# Substitutions in a minibinder against a Trichomonas vaginalis nucleoplasmin-like protein

The target is a nucleoplasmin-like domain-containing protein from Trichomonas vaginalis: MSSSKFWSAIISPDKPCQIQVPEDKILMISNACLSEYSEENKNEPTRIVVTKHETPIPEDPIIIATLIPEKKEHCVLEFKFTVEFPCTISVRGKGTIHLVGFYINLNDEIAEEENAVETGDAPEVPLPNPSEIH

The starting design is an 87-residue minibinder: SREERERRNRELLMEARRLLVAARLYAQLPDLPGDVAERLREELRRRIERIKREVSSELAARVVRRLERRIFRTIDDAERAWRIRNQ

Here is the predicted structure of the unmutated complex.
Amino acid sequence: MSSSKFWSAIISPDKPCQIQVPEDKILMISNACLSEYSEENKNEPTRIVVTKHETPIPEDPIIIATLIPEKKEHCVLEFKFTVEFPCTISVRGKGTIHLVGFYINLNDEIAEEENAVETGDAPEVPLPNPSEIH
Amino acid sequence: SREERERRNRELLMEARRLLVAARLYAQLPDLPGDVAERLREELRRRIERIKREVSSELAARVVRRLERRIFRTIDDAERAWRIRNQ
């Protein structure tokens, strides 16, 4: 079957990550880990921030997670991005964070969901997916 | 030609599906204030209405209308949840 391609990024206060997703893919960012911090900053939170890029209107940054050395050094995310929502993921604070995720084929994800909704209660002929429409 | 129309219908359906994923992303975000939600609705409506005008297959049109309902229900539910949390 088609393979999911692993994705990862390392972000820090001076190294944000610009999210760029191919038109036929979804990027699932599945979790984040706090990987590096200095001893002098070990009590300071590091926050993961999403800044959406919509022209012409600037958008306020959104904090999606807060990680704290020695107390909460990982979290589950489940954010799905497409080409329709260019954004930057950045860090507020002084820690370094590893983001991990994978790419999903857009047609496979939506087609499976549509079949589950339309045919999941009984064995029936599923509705055609986009690749079967002429 | 027939092949061109079929390719175009598939492209339009992919665009509509990307809009559903986008709506779900906005619904996951912890902050969806009313002015952001309204701008999002306007953009989604504009795009969906264009897609509806351009699809040339009856089957594709039915799929687009189903996706449209899911898209706006997703946004409506998210905005309602946000208002409850912030009222």

The binder's first helix lies across a patch of target strands and loops, where hydrophobic I26, I62, F79, F81 and F85 sit near acidic E84. An adjoining helical stretch of the target presents L106, I110 and several glutamates. All structures and binding outcomes here are computer predictions, not measurements.

Each trial alters the working design, meaning the best one so far.

## Trial 1: R39A

Binder R39, in helix 2, forms a salt bridge with target E59. Does R39A impair binding?

Yes, predicted binding is impaired, and R39 stays. The variant has no reliable pose, but losing the charge pair is a plausible cause.

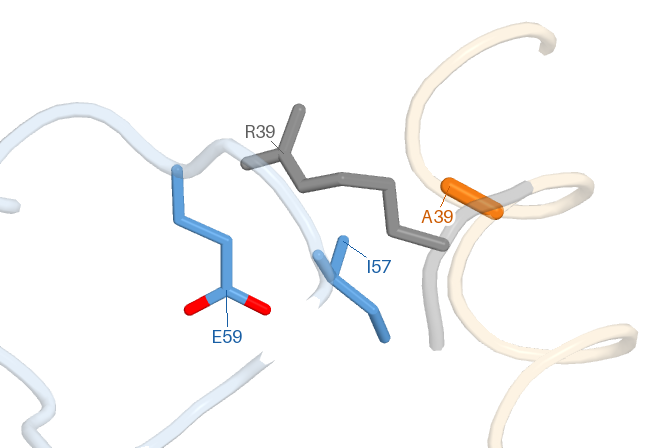
R39A is shown with target I57 and E59, with the old side chain gray, the new one orange and target residues blue. Throughout, dashed lines are the polar contacts of just the one model drawn; the discussion ignores those that don't recur across predictions.

## Trial 2: R18I

Binder R18, in helix 1, hydrogen-bonds to the target's E23 backbone, pairs with E84 and touches V83 and L106. Is R18I likely to strengthen binding?

No, it is predicted to weaken it and is dropped. Its placement is uncertain, though an isoleucine side chain can supply neither polar interaction.

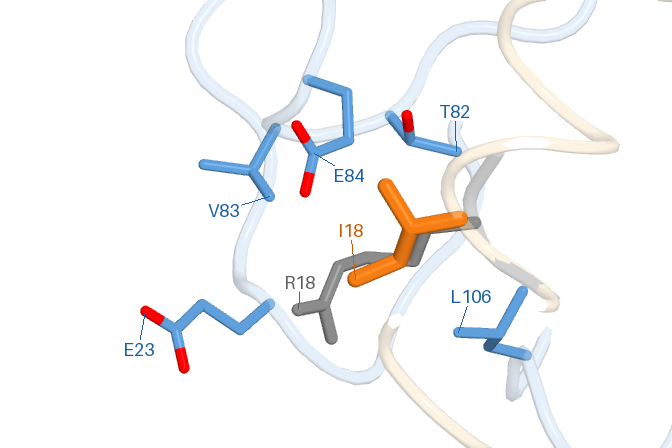
R18I is overlaid on the earlier design's pose, beside target E23, T82, V83, E84 and L106.

## Trial 3: L13V

Binder L13, in helix 1, rests against target I133. Should L13V be considered a downgrade?

Yes, a predicted downgrade, so leucine remains. No dependable pose emerges; valine's shorter reach or lower helix propensity may be responsible.

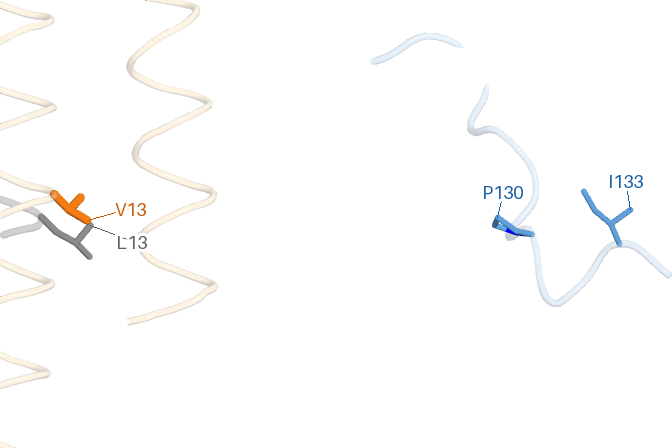
L13V appears with target P130 and I133.

## Trial 4: L29P

Binder L29, in the loop after helix 1, contacts target I62 and F79. Is the L29P variant a stronger binder?

No, it is modelled as weaker and set aside. It cannot be placed confidently, but proline could both reduce hydrophobic contact and constrain the loop.

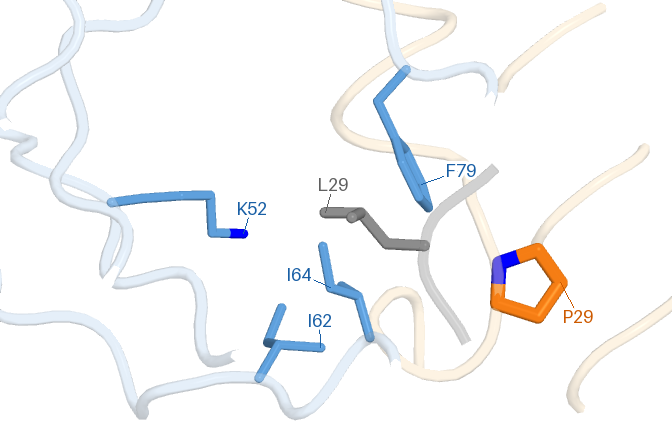
L29P is superimposed on the earlier design's pose, near target K52, I62, I64 and F79.

## Trial 5: E43Y

Binder E43, in helix 2, has no consistent target contact. Can E43Y out-bind the working design?

Yes, by a large predicted margin, and it becomes the working design. The tyrosine lies against target P56, while binder L29 gains contact with target F85. Aromatic rings pack well on proline, and removing a negative charge may also help against this acidic target.

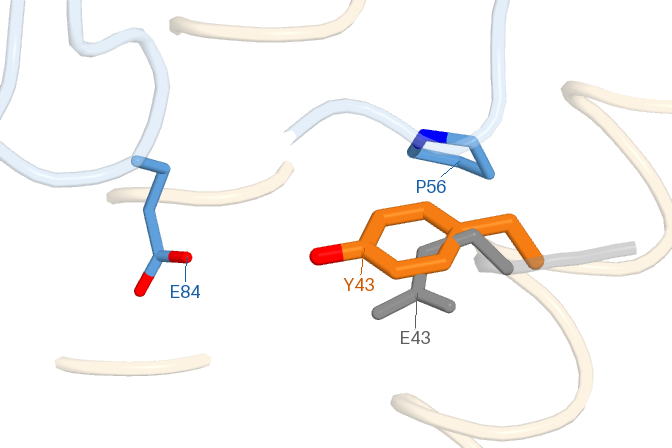
E43Y is shown with target P56 and E84.

## Trial 6: R24M

Binder R24, in helix 1, makes a salt bridge to target E113. Does R24M impair binding?

No, predicted binding is left about intact, though the substitution is not kept. Methionine finds no lasting partner, and the pose shifts. Binder L13 meets target I110 and E114, binder R17 pairs with target E109, and binder L29 leaves target F85. These gains and losses may cancel.

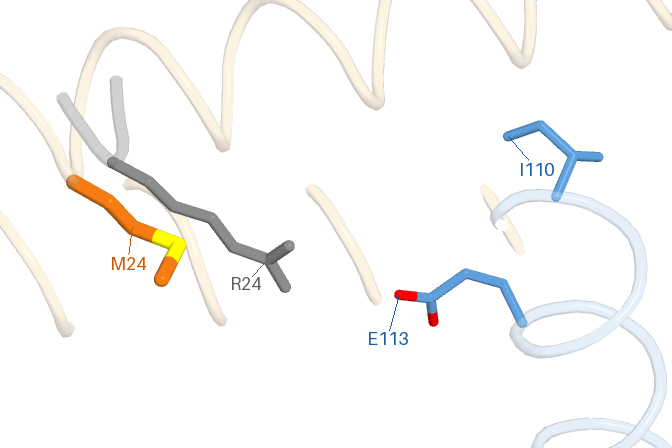
R24M appears beside target I110 and E113.

## Trial 7: R18K

In helix 1, binder R18 holds the target's E23 backbone and E84 while touching T82, V83 and L106. Is R18K likely to strengthen binding?

No, computed binding is far weaker, and arginine stays. No trustworthy pose results. Since isoleucine and lysine both fall short, the site probably needs more than bulk or charge: arginine's guanidinium group can serve several hydrogen-bond partners.

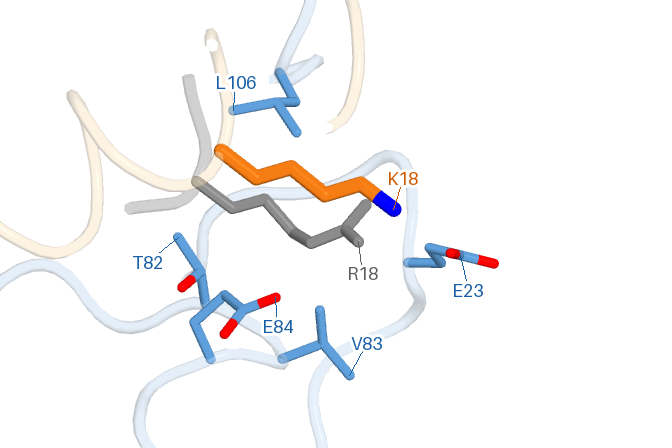
R18K is drawn among target E23, T82, V83, E84 and L106.

## Trial 8: L40F

Binder L40, in helix 2, touches target I57 in the working design. Should L40F count as a downgrade?

Yes, a large predicted downgrade, and it is discarded. Phenylalanine only grazes target K52, and binder Y26 loses its contact with that lysine. The bigger ring may disrupt neighboring packing.

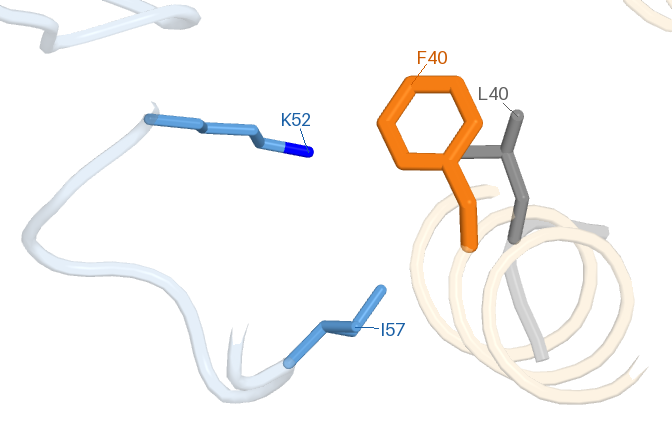
L40F is shown with target K52 and I57.

## Trial 9: L59N

Binder L59, in helix 3, currently has no persistent target contact. Is the L59N variant a stronger binder?

No, it is predicted to be roughly equivalent, so L59 remains. Asparagine also lacks a partner, although binder R39 picks up target P58. The position seems to contribute little in this pose.

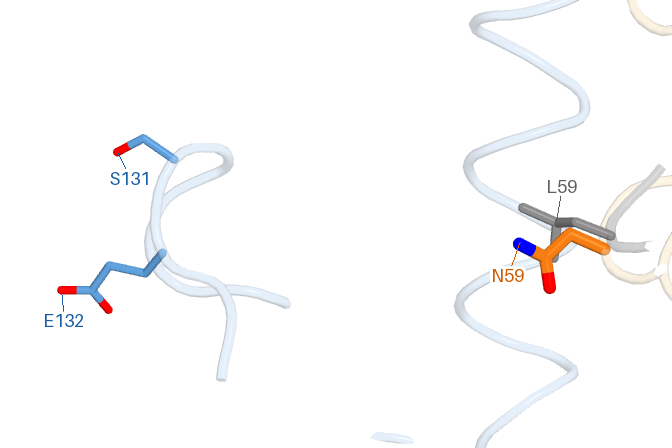
L59N appears with target S131 and E132.

## Trial 10: V21I

Binder V21, in helix 1, nestles among target I26, K80, T82 and I110. Can V21I out-bind the working design?

No, it falls far short in the prediction, and valine stays. Isoleucine keeps the same neighbors, but binder R17 loses target L106 and binder R70 loses its bridge to target E113. Binder M14 and R39 gain target P130 and P58, respectively. The local contacts do not explain the drop; perhaps the extra methyl group overfills a snug site.

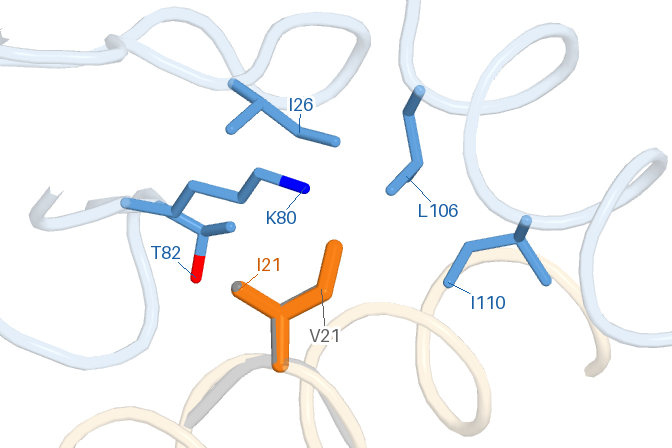
V21I is drawn among target I26, K80, T82, L106 and I110.

## Trial 11: R70Q

Binder R70, in helix 3, forms salt bridges with target E113 and E114. Does R70Q impair binding?

No, modelled binding is essentially unchanged, and the working design stands. Glutamine just brushes target E113. In a shifted pose, binder R10 and L13 reach target I110, and R10 pairs with target E114. That may offset losses, including binder R18, R24 and L29 contacts with target E23, E113 and F85, respectively.

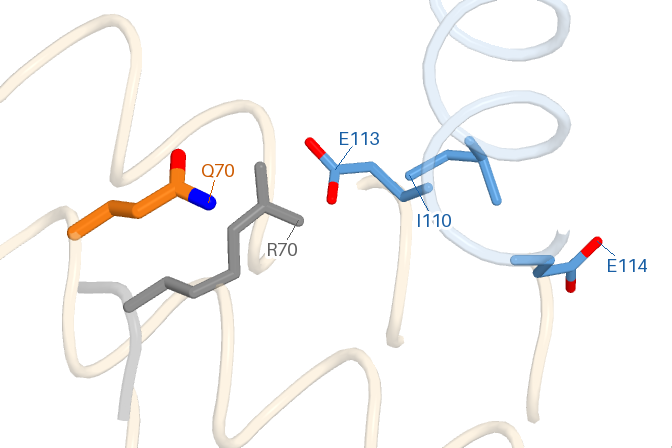
R70Q is shown beside target I110, E113 and E114.

## Trial 12: R66K

Binder R66, in helix 3, pairs with target E118. Is R66K likely to strengthen binding?

No, it is predicted to be neutral and is not adopted. Lysine preserves the salt bridge and also touches target L127, suggesting that either positive side chain serves here.

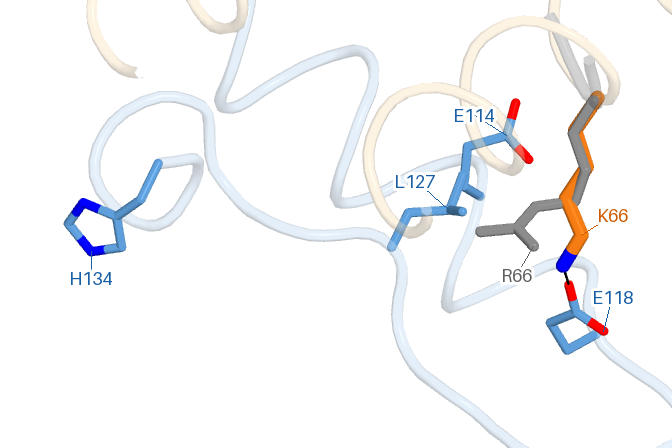
R66K appears with target E114, E118, L127 and H134.

## Trial 13: R47W

Binder R47, in helix 2, makes a salt bridge with target E84. Should R47W be regarded as a downgrade?

Yes, a severe one by prediction, so R47 is retained. The variant lacks a reliable pose. Tryptophan removes a countercharge to target E84 and adds bulk, and either could hurt.

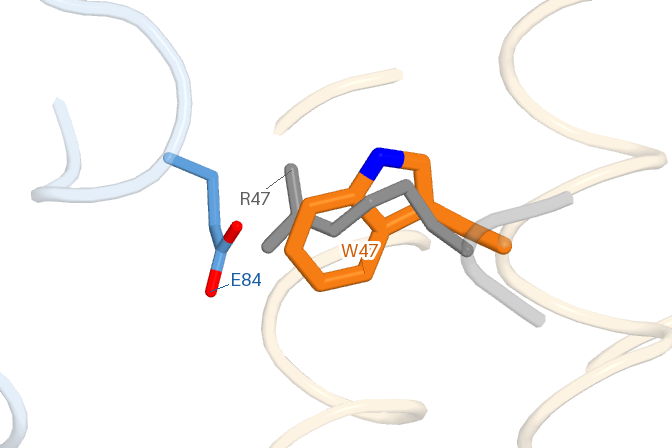
R47W is shown with target E84.

## Trial 14: R70Y

Binder R70 still bridges from helix 3 to target E113 and E114. Is the R70Y variant a stronger binder?

No, it is computed to be weaker and is dropped. Tyrosine skims target E114 and E118, while binder V36 gains target P58. Because glutamine is tolerated, lost charge alone seems an insufficient explanation; the ring may suit this acidic surface poorly.

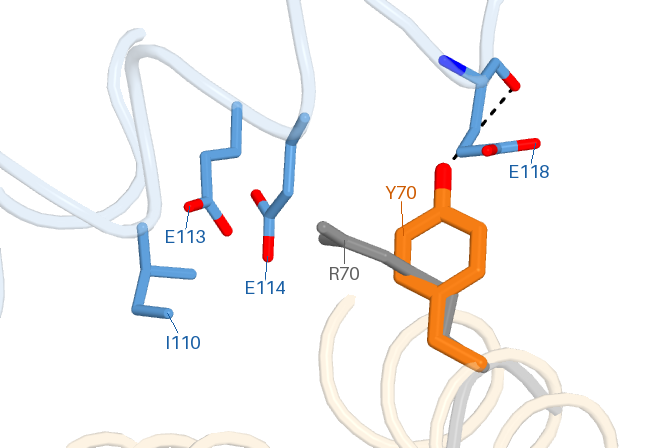
R70Y is drawn near target I110, E113, E114 and E118.

## Trial 15: R17I

Binder R17, in helix 1, touches target L106 and I110, hydrogen-bonds to N107 and pairs with E114. Can R17I out-bind the working design?

Yes, it is predicted to, and it is carried forward. Isoleucine contacts target L106, E109 and I110. The pose shifts, bringing binder L13 and M14 onto target I110, and L13 onto target E114. Binder R18, R24 and L29 give up contacts with target E23, E113 and F85, respectively. Better hydrophobic packing around target I110 probably outweighs the lost polar bonds.

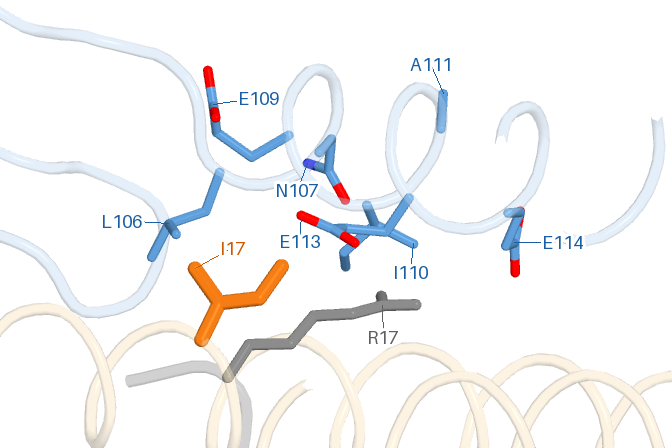
R17I appears with target L106, N107, E109, I110 and E114.

## Trial 16: L67Q

Binder L67, in helix 3, leans against target E113. Does L67Q impair binding?

No, expected binding stays about level, and leucine is kept. Glutamine hydrogen-bonds to target E113, and binder L29 regains target F85. Trading packing for a hydrogen bond appears to be an even exchange.

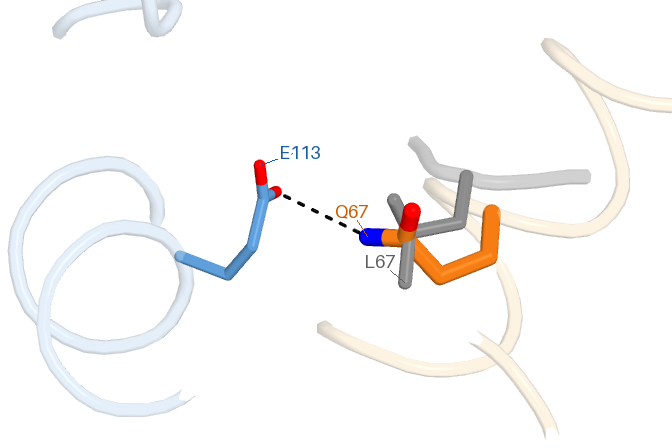
L67Q is shown with target E113.

## What does this target want from a binder?

The best design is E43Y+R17I, predicted to bind far better than the start: SREERERRNRELLMEAIRLLVAARLYAQLPDLPGDVAERLREYLRRRIERIKREVSSELAARVVRRLERRIFRTIDDAERAWRIRNQ

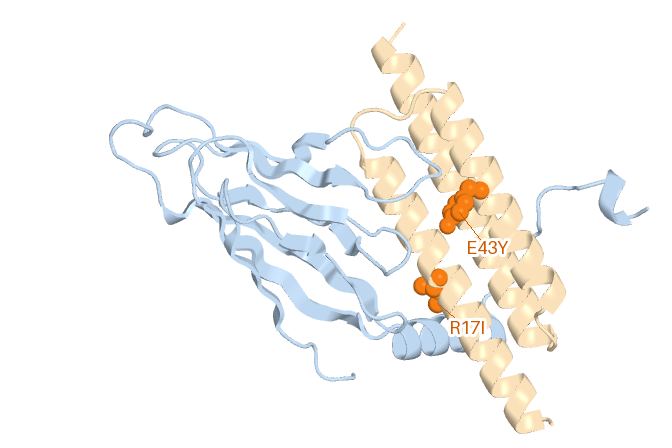
The whole final complex shows the target in pale blue, the binder in pale orange and the E43Y+R17I side chains as orange spheres.

In this confidently modelled interface, helix 1 forms the center. The predictions favor hydrophobic binder residues around target L106 and I110, with isoleucine over arginine at 17, alongside L13 and M14. They prefer compact valine at binder position 21, while binder L25, Y26 and L29 cover the patch around target I62, F79 and F85. In helix 2, they strongly favor tyrosine at 43, against target P56.

Charge appears to matter most around target E84, where the predictions favor arginine at binder positions 18 and 47. Even lysine does not replace R18. Binder R39 also fares better than alanine. Binder position 24 and helix 3, facing the target's acidic helical stretch, are more forgiving, although L59 packs there in the final design and its tolerance is seen only in an earlier pose.

The predictions disfavor added bulk at binder positions 21 and 40, tryptophan at 47, tyrosine at 70, valine at 13 and proline at 29.